The target was an acetyltransferase from Actinomycetes, possibly just one domain of it. Its site was a largely helical, hydrophobic surface with basic residues along one edge.

Target sequence: MNTATYSSTRKEQLGERVFNFLITNIPSHTVRQGWLRFFGATIGTGSSIMLGSTVLGLRRLVIGNNVSIGSSVLLDARGGLLIDDDVVIASDVHIITGDHDVDSDDFAVRLGPVHVGHHVWIASRATVLRDVEIGAGAVIGASSLVRRDVAEMEIAAGIPATALGKRTSALDYHPTFRPLLY

Starting minibinder, 64 residues: GFDMDDEDFKEFIKLFAPYGGPKAEKIAKFLKKFLDDDDDPDLTDEDLEEIKEEFEKNFPELFQ

In silico complex, binder last:
Amino acid sequence: MNTATYSSTRKEQLGERVFNFLITNIPSHTVRQGWLRFFGATIGTGSSIMLGSTVLGLRRLVIGNNVSIGSSVLLDARGGLLIDDDVVIASDVHIITGDHDVDSDDFAVRLGPVHVGHHVWIASRATVLRDVEIGAGAVIGASSLVRRDVAEMEIAAGIPATALGKRTSALDYHPTFRPLLY
Amino acid sequence: GFDMDDEDFKEFIKLFAPYGGPKAEKIAKFLKKFLDDDDDPDLTDEDLEEIKEEFEKNFPELFQ
């Protein structure tokens, strides 16, 4: 399958393209998330995806329980995207699982998975690049660029993100943000 | 997975049934046209606009 296009059949195009063009703007979590599940995404209980988010590679998107995903988030799962339980992803975050080999003669696509461990918080406008593992409980500061793995419980920020300290939470919370019409 | 036979059609209708069963059935039948031939060309921007218009016509309350 040519993962750079991800639309090799009409079924695949219907699920992904119609979601991004239309369904993502319907103010009903049930409709938005039901559409994604019907076309192959895994989305656990208690999770929410807010209006205006974009999904690429929806059949490779796996979202756990009690995950809160803000508005206008890019979930590029073409290289595989696993988001564990109790993760909070703020608005305007981009998770990108592919890039290109700039030195190749054919501008070759490189895909690589992203794994977001449980209880991670990714703050607004952060970007996460391919082949990154964000350890459980980590915190990613707003507008940060994550291009390397982040250790468990680490607070990382900046462009590129670097370690600023360690989180001390017991991680006893389960995020729930389910406003009507969002 | 994605098998758009009669059982998939029923599951698809359930997604929109709370907004009107006959409308949900109409939308599902409309969309099924785009899924009937695996060898069809890629969906065009015109196809997407047609789909959008059909959704807005049948479920105006879902599109502010």

The binder's helix 1 lay across target V31, W35 and F38, helix 2 met target L14 and W35, and helix 3 covered target V18, F21 and L22. The loop between helices 2 and 3 ran past target R10, Q13 and R17. All structures were modeled, so every effect on binding was a prediction, not a measurement.

Trial 1, L35Y/L62Y, came out behind the start in the prediction. In helix 2, Y35 kept leucine's contacts while adding a hydrogen bond to target K11 and contact with target F39. In the C-terminal loop, Y62 still met target I26. These contacts did not explain the decline.

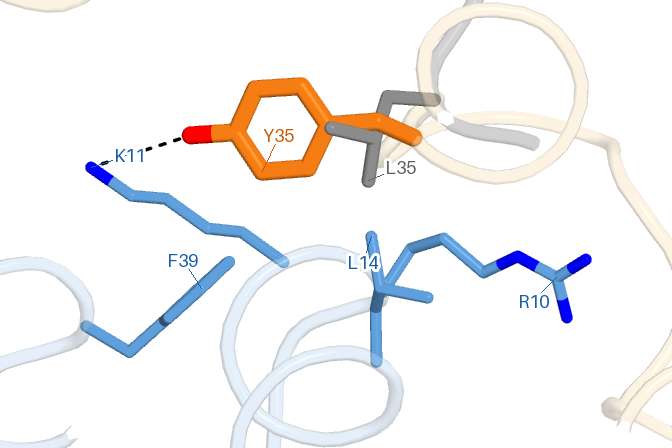
L35Y with target R10, K11, L14 and F39, showing the old side chain in gray, the new in orange and target residues in blue. Only one of the repeated predictions is pictured each time, with dashes for its possible hydrogen bonds; some don't hold up in repeat predictions, and the text doesn't count them.

Trial 2, L43I, increased predicted affinity and became the running best. This loop residue retained its backbone hydrogen bonds to target Q13 and R17, stayed against target L14 and now reached target R10, which also gained a backbone hydrogen bond from binder D40. Isoleucine's branching near the backbone may have settled the loop into a closer fit.

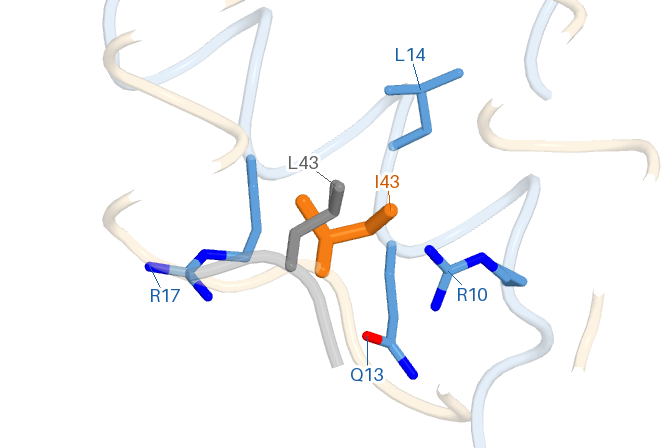
L43I with target R10, Q13, L14 and R17.

Trial 3, F2N/F12L, gave a better predicted binder, and both edits were carried forward. Near the N terminus, N2 gave up contact with target K11. In helix 1, F12 had touched target W35, F38 and F39, whereas L12 touched only F38. However, binder E11 now reached target F38, and binder L15 reached target V31 and W35. A smaller side chain perhaps let the helix seat better, though neither edit was tested alone.

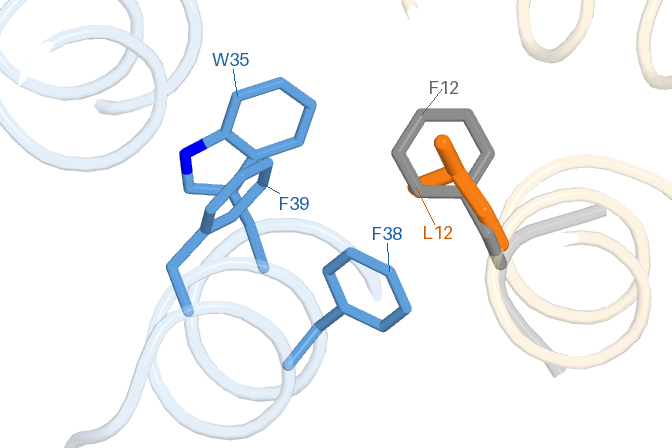
F12L with target W35, F38 and F39.

Trial 4, F16N/L31Y, fell far behind in the prediction. Binder F16 in helix 1 and L31 in helix 2 had both rested against target W35, and the variant could not be placed reliably. Trading a ring for a small amide while adding a bulky phenol nearby plausibly disrupted this hydrophobic cluster.

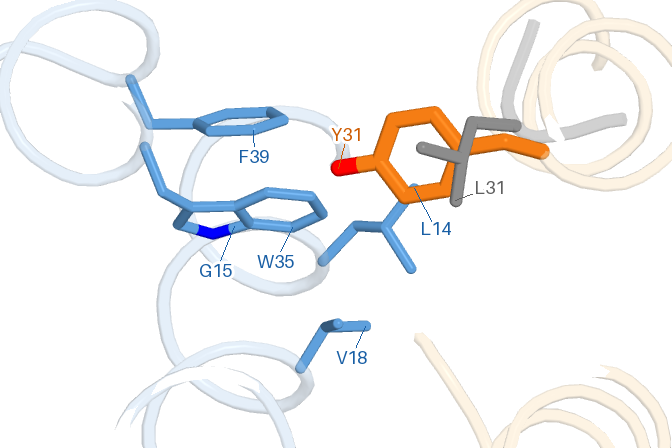
L31Y with target L14, G15, V18, W35 and F39.

Trial 5, F34L/I43W/L62I/F63W, sharply decreased predicted affinity. In helix 2, position 34 lost its backbone hydrogen bond to target R10. W43 bonded to that arginine's backbone but lost its bond to target Q13, and binder Y19 and D42 lost theirs to target S28 and Q13, respectively. Positions 62 and 63 kept their partners. Tryptophan may have crowded the loop at 43, but the four effects could not be separated.

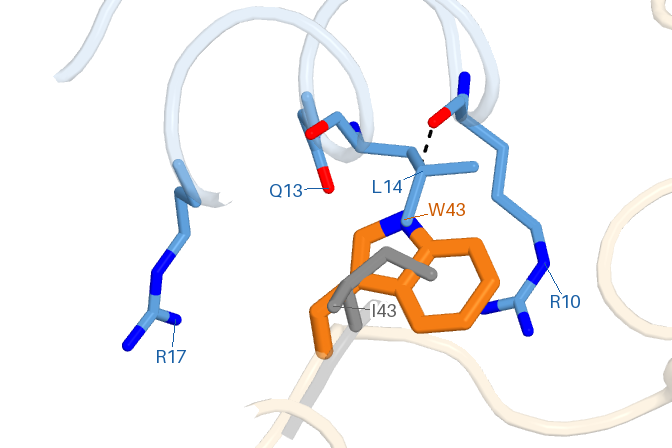
I43W with target R10, Q13, L14 and R17.

Trial 6, F63Y, was expected to be a weaker binder. Near the C terminus, phenylalanine had bridged target L22 and I26, while tyrosine reached only L22. The added hydroxyl probably suited this nonpolar patch poorly.

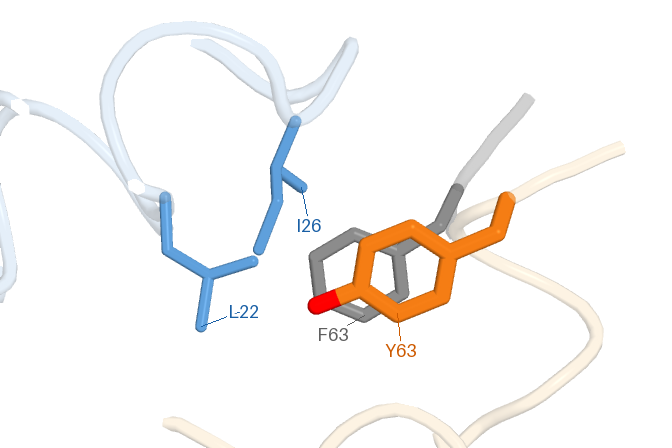
F63Y with target L22 and I26.

Trial 7, D42Q/K52N, produced a poorer predicted binder. In the loop, Q42 still touched target Q13 but lacked aspartate's hydrogen bonds to it and to target R10. In helix 3, N52 remained against target F21 and L22, although asparagine offers less nonpolar surface than lysine's long stem. Either change could have mattered.

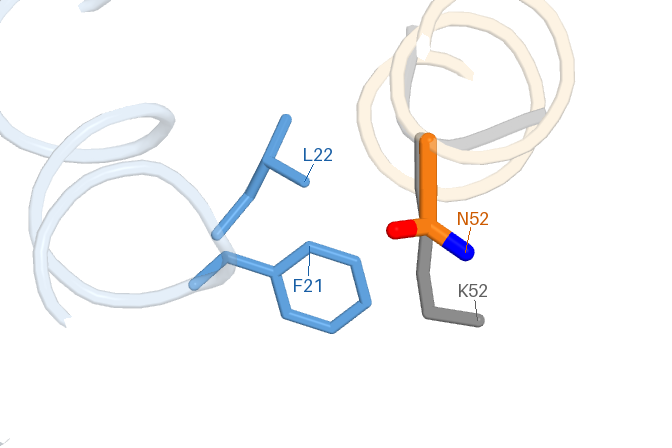
K52N with target F21 and L22.

In trial 8, D42L/K52M, predicted affinity decreased greatly. L42 kept the backbone hydrogen bond to target R10 but left target Q13, while M52 kept lysine's partners. Farther away, binder Y19 lost its bond to target S28 and binder F63 left target I26, suggesting a shift across the interface.

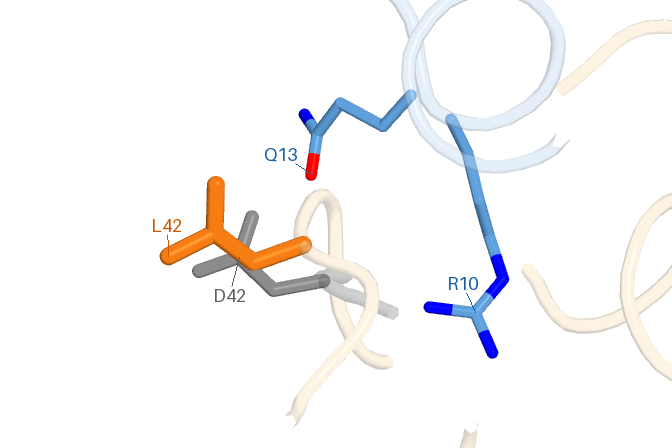
D42L with target R10 and Q13.

Trial 9, D40E, left predicted affinity essentially unchanged and was not kept. The longer acid added contact with target R10, but this loop position's hydrogen bond to that arginine involved the backbone, which may explain why length mattered little.

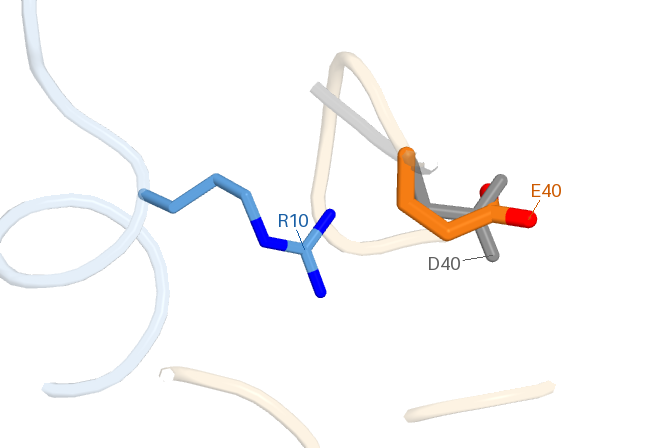
D40E with target R10.

Trial 10, D8W/I43P, came out behind in the prediction. In helix 1, W8 spread over target K11, F38 and F39 but sacrificed the salt bridge to K11. P43, which has no backbone NH to donate, lost the hydrogen bond to target Q13. Binder Y19 also lost its bond to target S28. The new hydrophobic contacts apparently did not repay these losses.

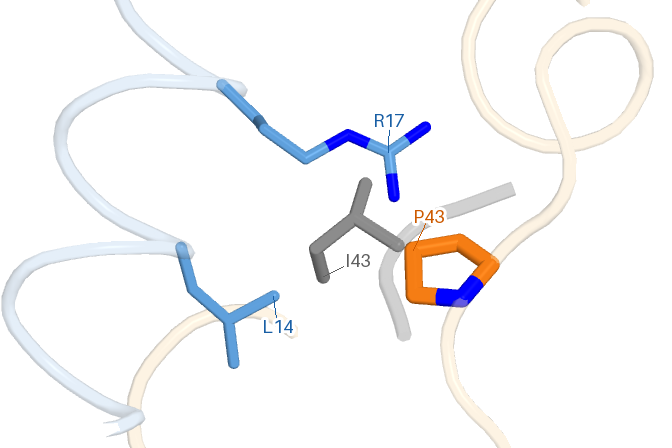
I43P with target L14 and R17, the old binder laid onto the new pose.

Trial 11, D8E/L62F, was expected to be a stronger binder and became the running best. E8 preserved the salt bridge to target K11 and contact with target F38. F62 offered target I26 a broader hydrophobic face, while binder F63 withdrew from that residue. Binder N2 gained hydrogen bonds to the backbone of target R10 and K11. This comparison alone could not divide the credit.

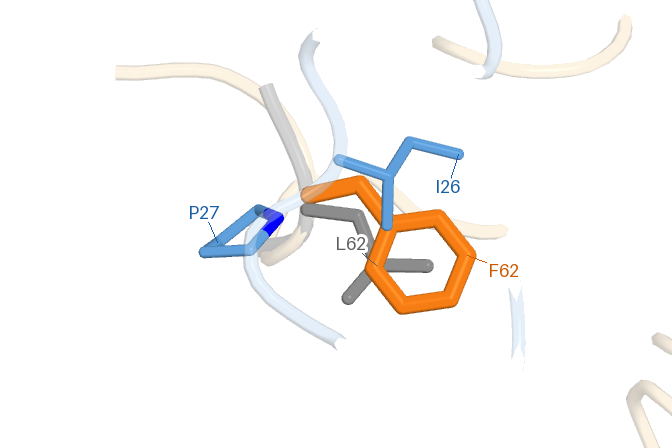
L62F with target I26 and P27.

Trial 12, D3S/D38S/D40N/D42Y, came out ahead in the prediction, and all four loop edits were retained. Position 3 still only grazed target K11. S38 stayed against target R10 without the former salt bridge, N40 kept its backbone bond, and Y42 surrendered the bonds to target R10 and Q13. Binder F34 and F55 gained contact with target R10 and W35, respectively. The contacts did not clearly explain the gain, though removing four carboxylates may have eased repulsion within this very acidic binder.

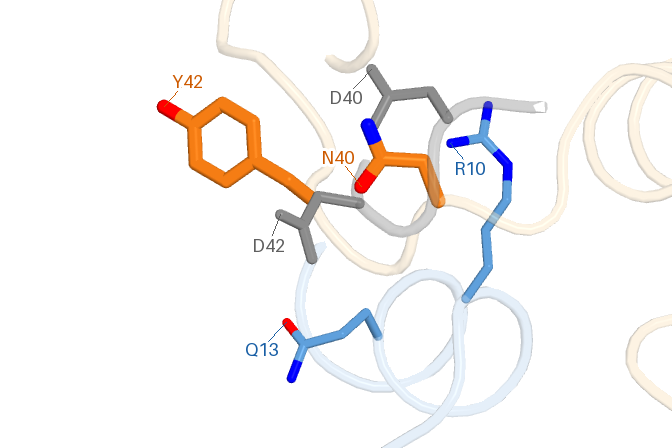
D42Y and D40N with target R10 and Q13.

Trial 13, I43E, was a far poorer predicted binder. Isoleucine had nestled against target Q13 and L14, and with glutamate no dependable bound arrangement emerged. Despite the nearby target arginines, burying a charge beside a leucine was probably costly.

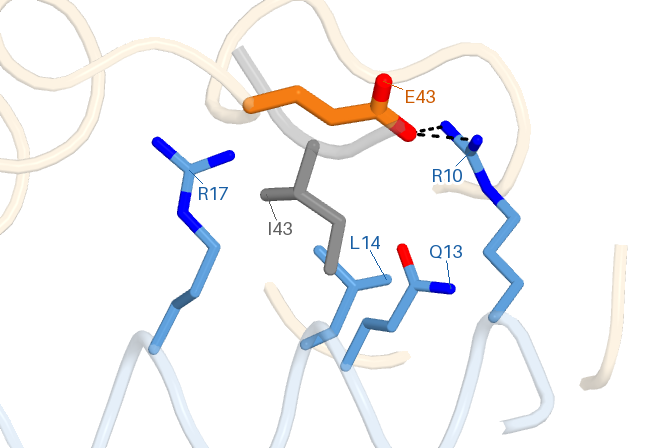
I43E with target R10, Q13, L14 and R17.

Trial 14, F62W, came out about level in the prediction, so F62 stayed. The larger ring extended from target I26 to P27 and V31, but binder F16 lost target V31 and binder F55 lost target W35. Gains and losses may have canceled.

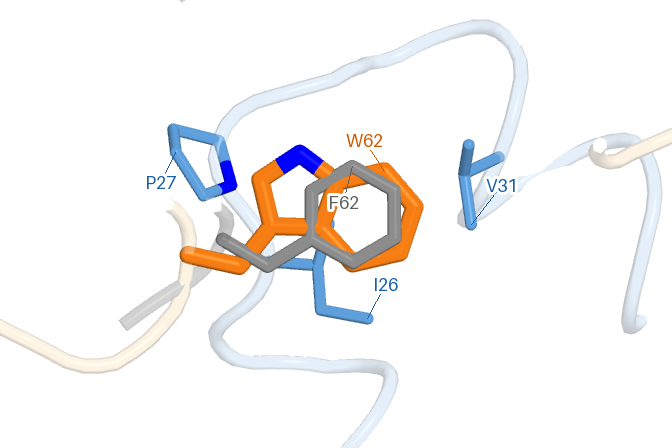
F62W with target I26, P27 and V31.

Trial 15, L15W/P41S/I43F/F62Y, was expected to be a much weaker binder, and its position on the target was uncertain. Previously, binder L15 in helix 1 had fitted against target G34 and W35, I43 against target Q13 and L14, and F62 against target I26, while P41 had only brushed the surface. Larger rings at 15 and 43 may have crowded the interface, and losing proline may have loosened the loop.

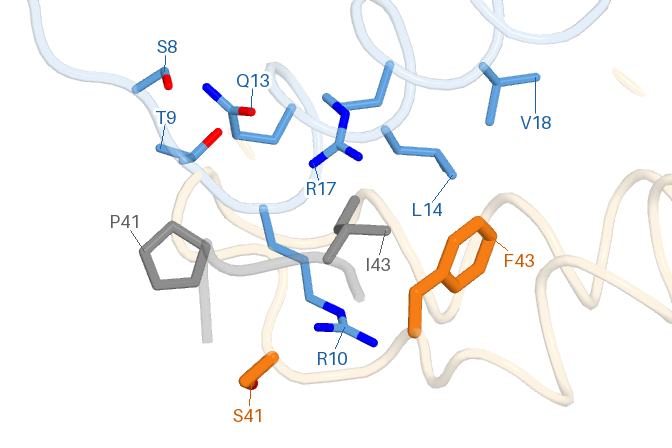
I43F and P41S with target S8, T9, R10, Q13, L14, R17 and V18, the variant laid onto the earlier design's pose.

With trial 16, E8D/L15F/L31M/F63L, predicted affinity decreased steeply. The shorter D8 lost the salt bridge to target K11, although aspartate had made it in an earlier design. The other edited residues kept their partners, but binder F16 and Y19 left target V31, and Y19 lost its bond to target S28. A ring at 15 perhaps displaced helix 1, though no edit was isolated.

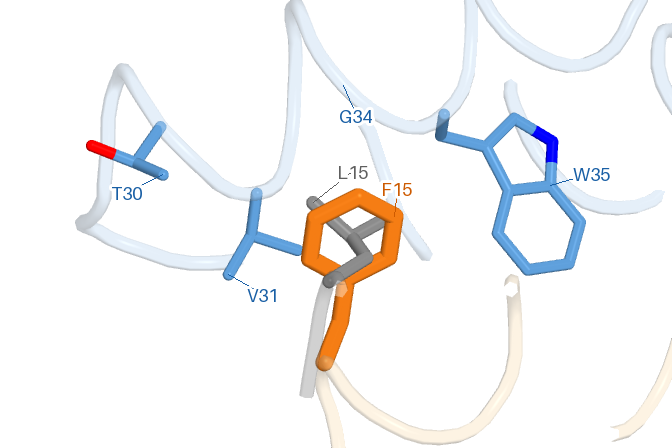
L15F with target T30, V31, G34 and W35.

Trial 17, F62L, gave a poorer predicted binder. Leucine still touched target I26, binder F63 returned to that residue, and binder D47 gained a salt bridge to target R10, so contacts alone did not explain the drop. Because E8 remained, this reversal supported a benefit from F62 itself, plausibly through its larger surface.

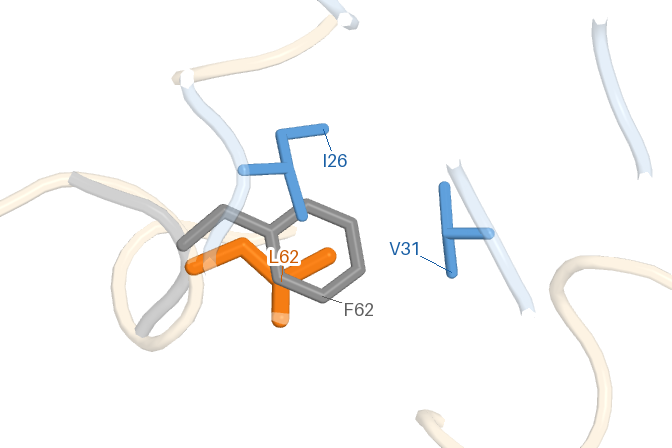
F62L with target I26 and V31.

The overall best was the design from trial 12, carrying F2N/D3S/D8E/F12L/D38S/D40N/D42Y/L43I/L62F. It was a far better predicted binder than the start, with a confidently modeled interface.

Final sequence: GNSMDDEEFKELIKLFAPYGGPKAEKIAKFLKKFLDDSDNPYITDEDLEEIKEEFEKNFPEFFQ

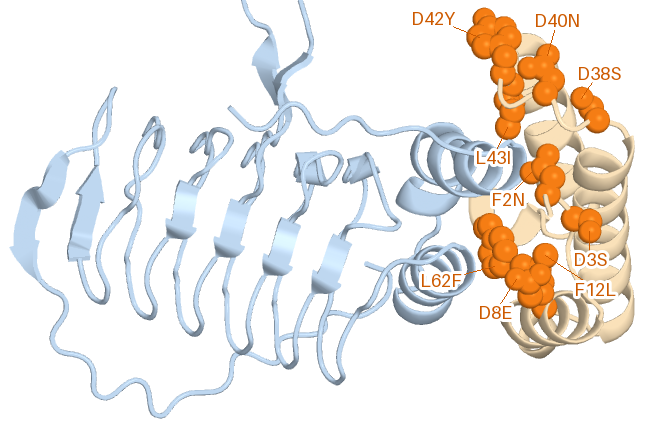
The final complex, with the target in pale blue, the binder in pale orange and side chains that differ from the start as orange spheres.

Against this target, the predictions favored a closely fitted hydrophobic face. Binder L12, L15, F16 and L31 covered the target helix bearing V31, W35 and F38, while binder L48, I51 and F55, never varied, covered the stretch around target V18 and L22. The clearest preferences were isoleucine at binder 43 against target L14, phenylalanine or tryptophan at binder 62 against target I26, and phenylalanine over tyrosine at binder 63.

Around that face, the favored design paired binder acids at 8 and 45 with target K11 and R17, bonded binder Y19 to target S28, and held target R10 and R17 through backbone hydrogen bonds. The acids at binder 3, 38, 40 and 42 were dispensable when replaced together. The predictions disfavored an acid at binder 43, along with combinations that put rings at 15 or 43 or made 16 and 31 more polar. Extra contacts alone were no reliable sign of a better predicted binder.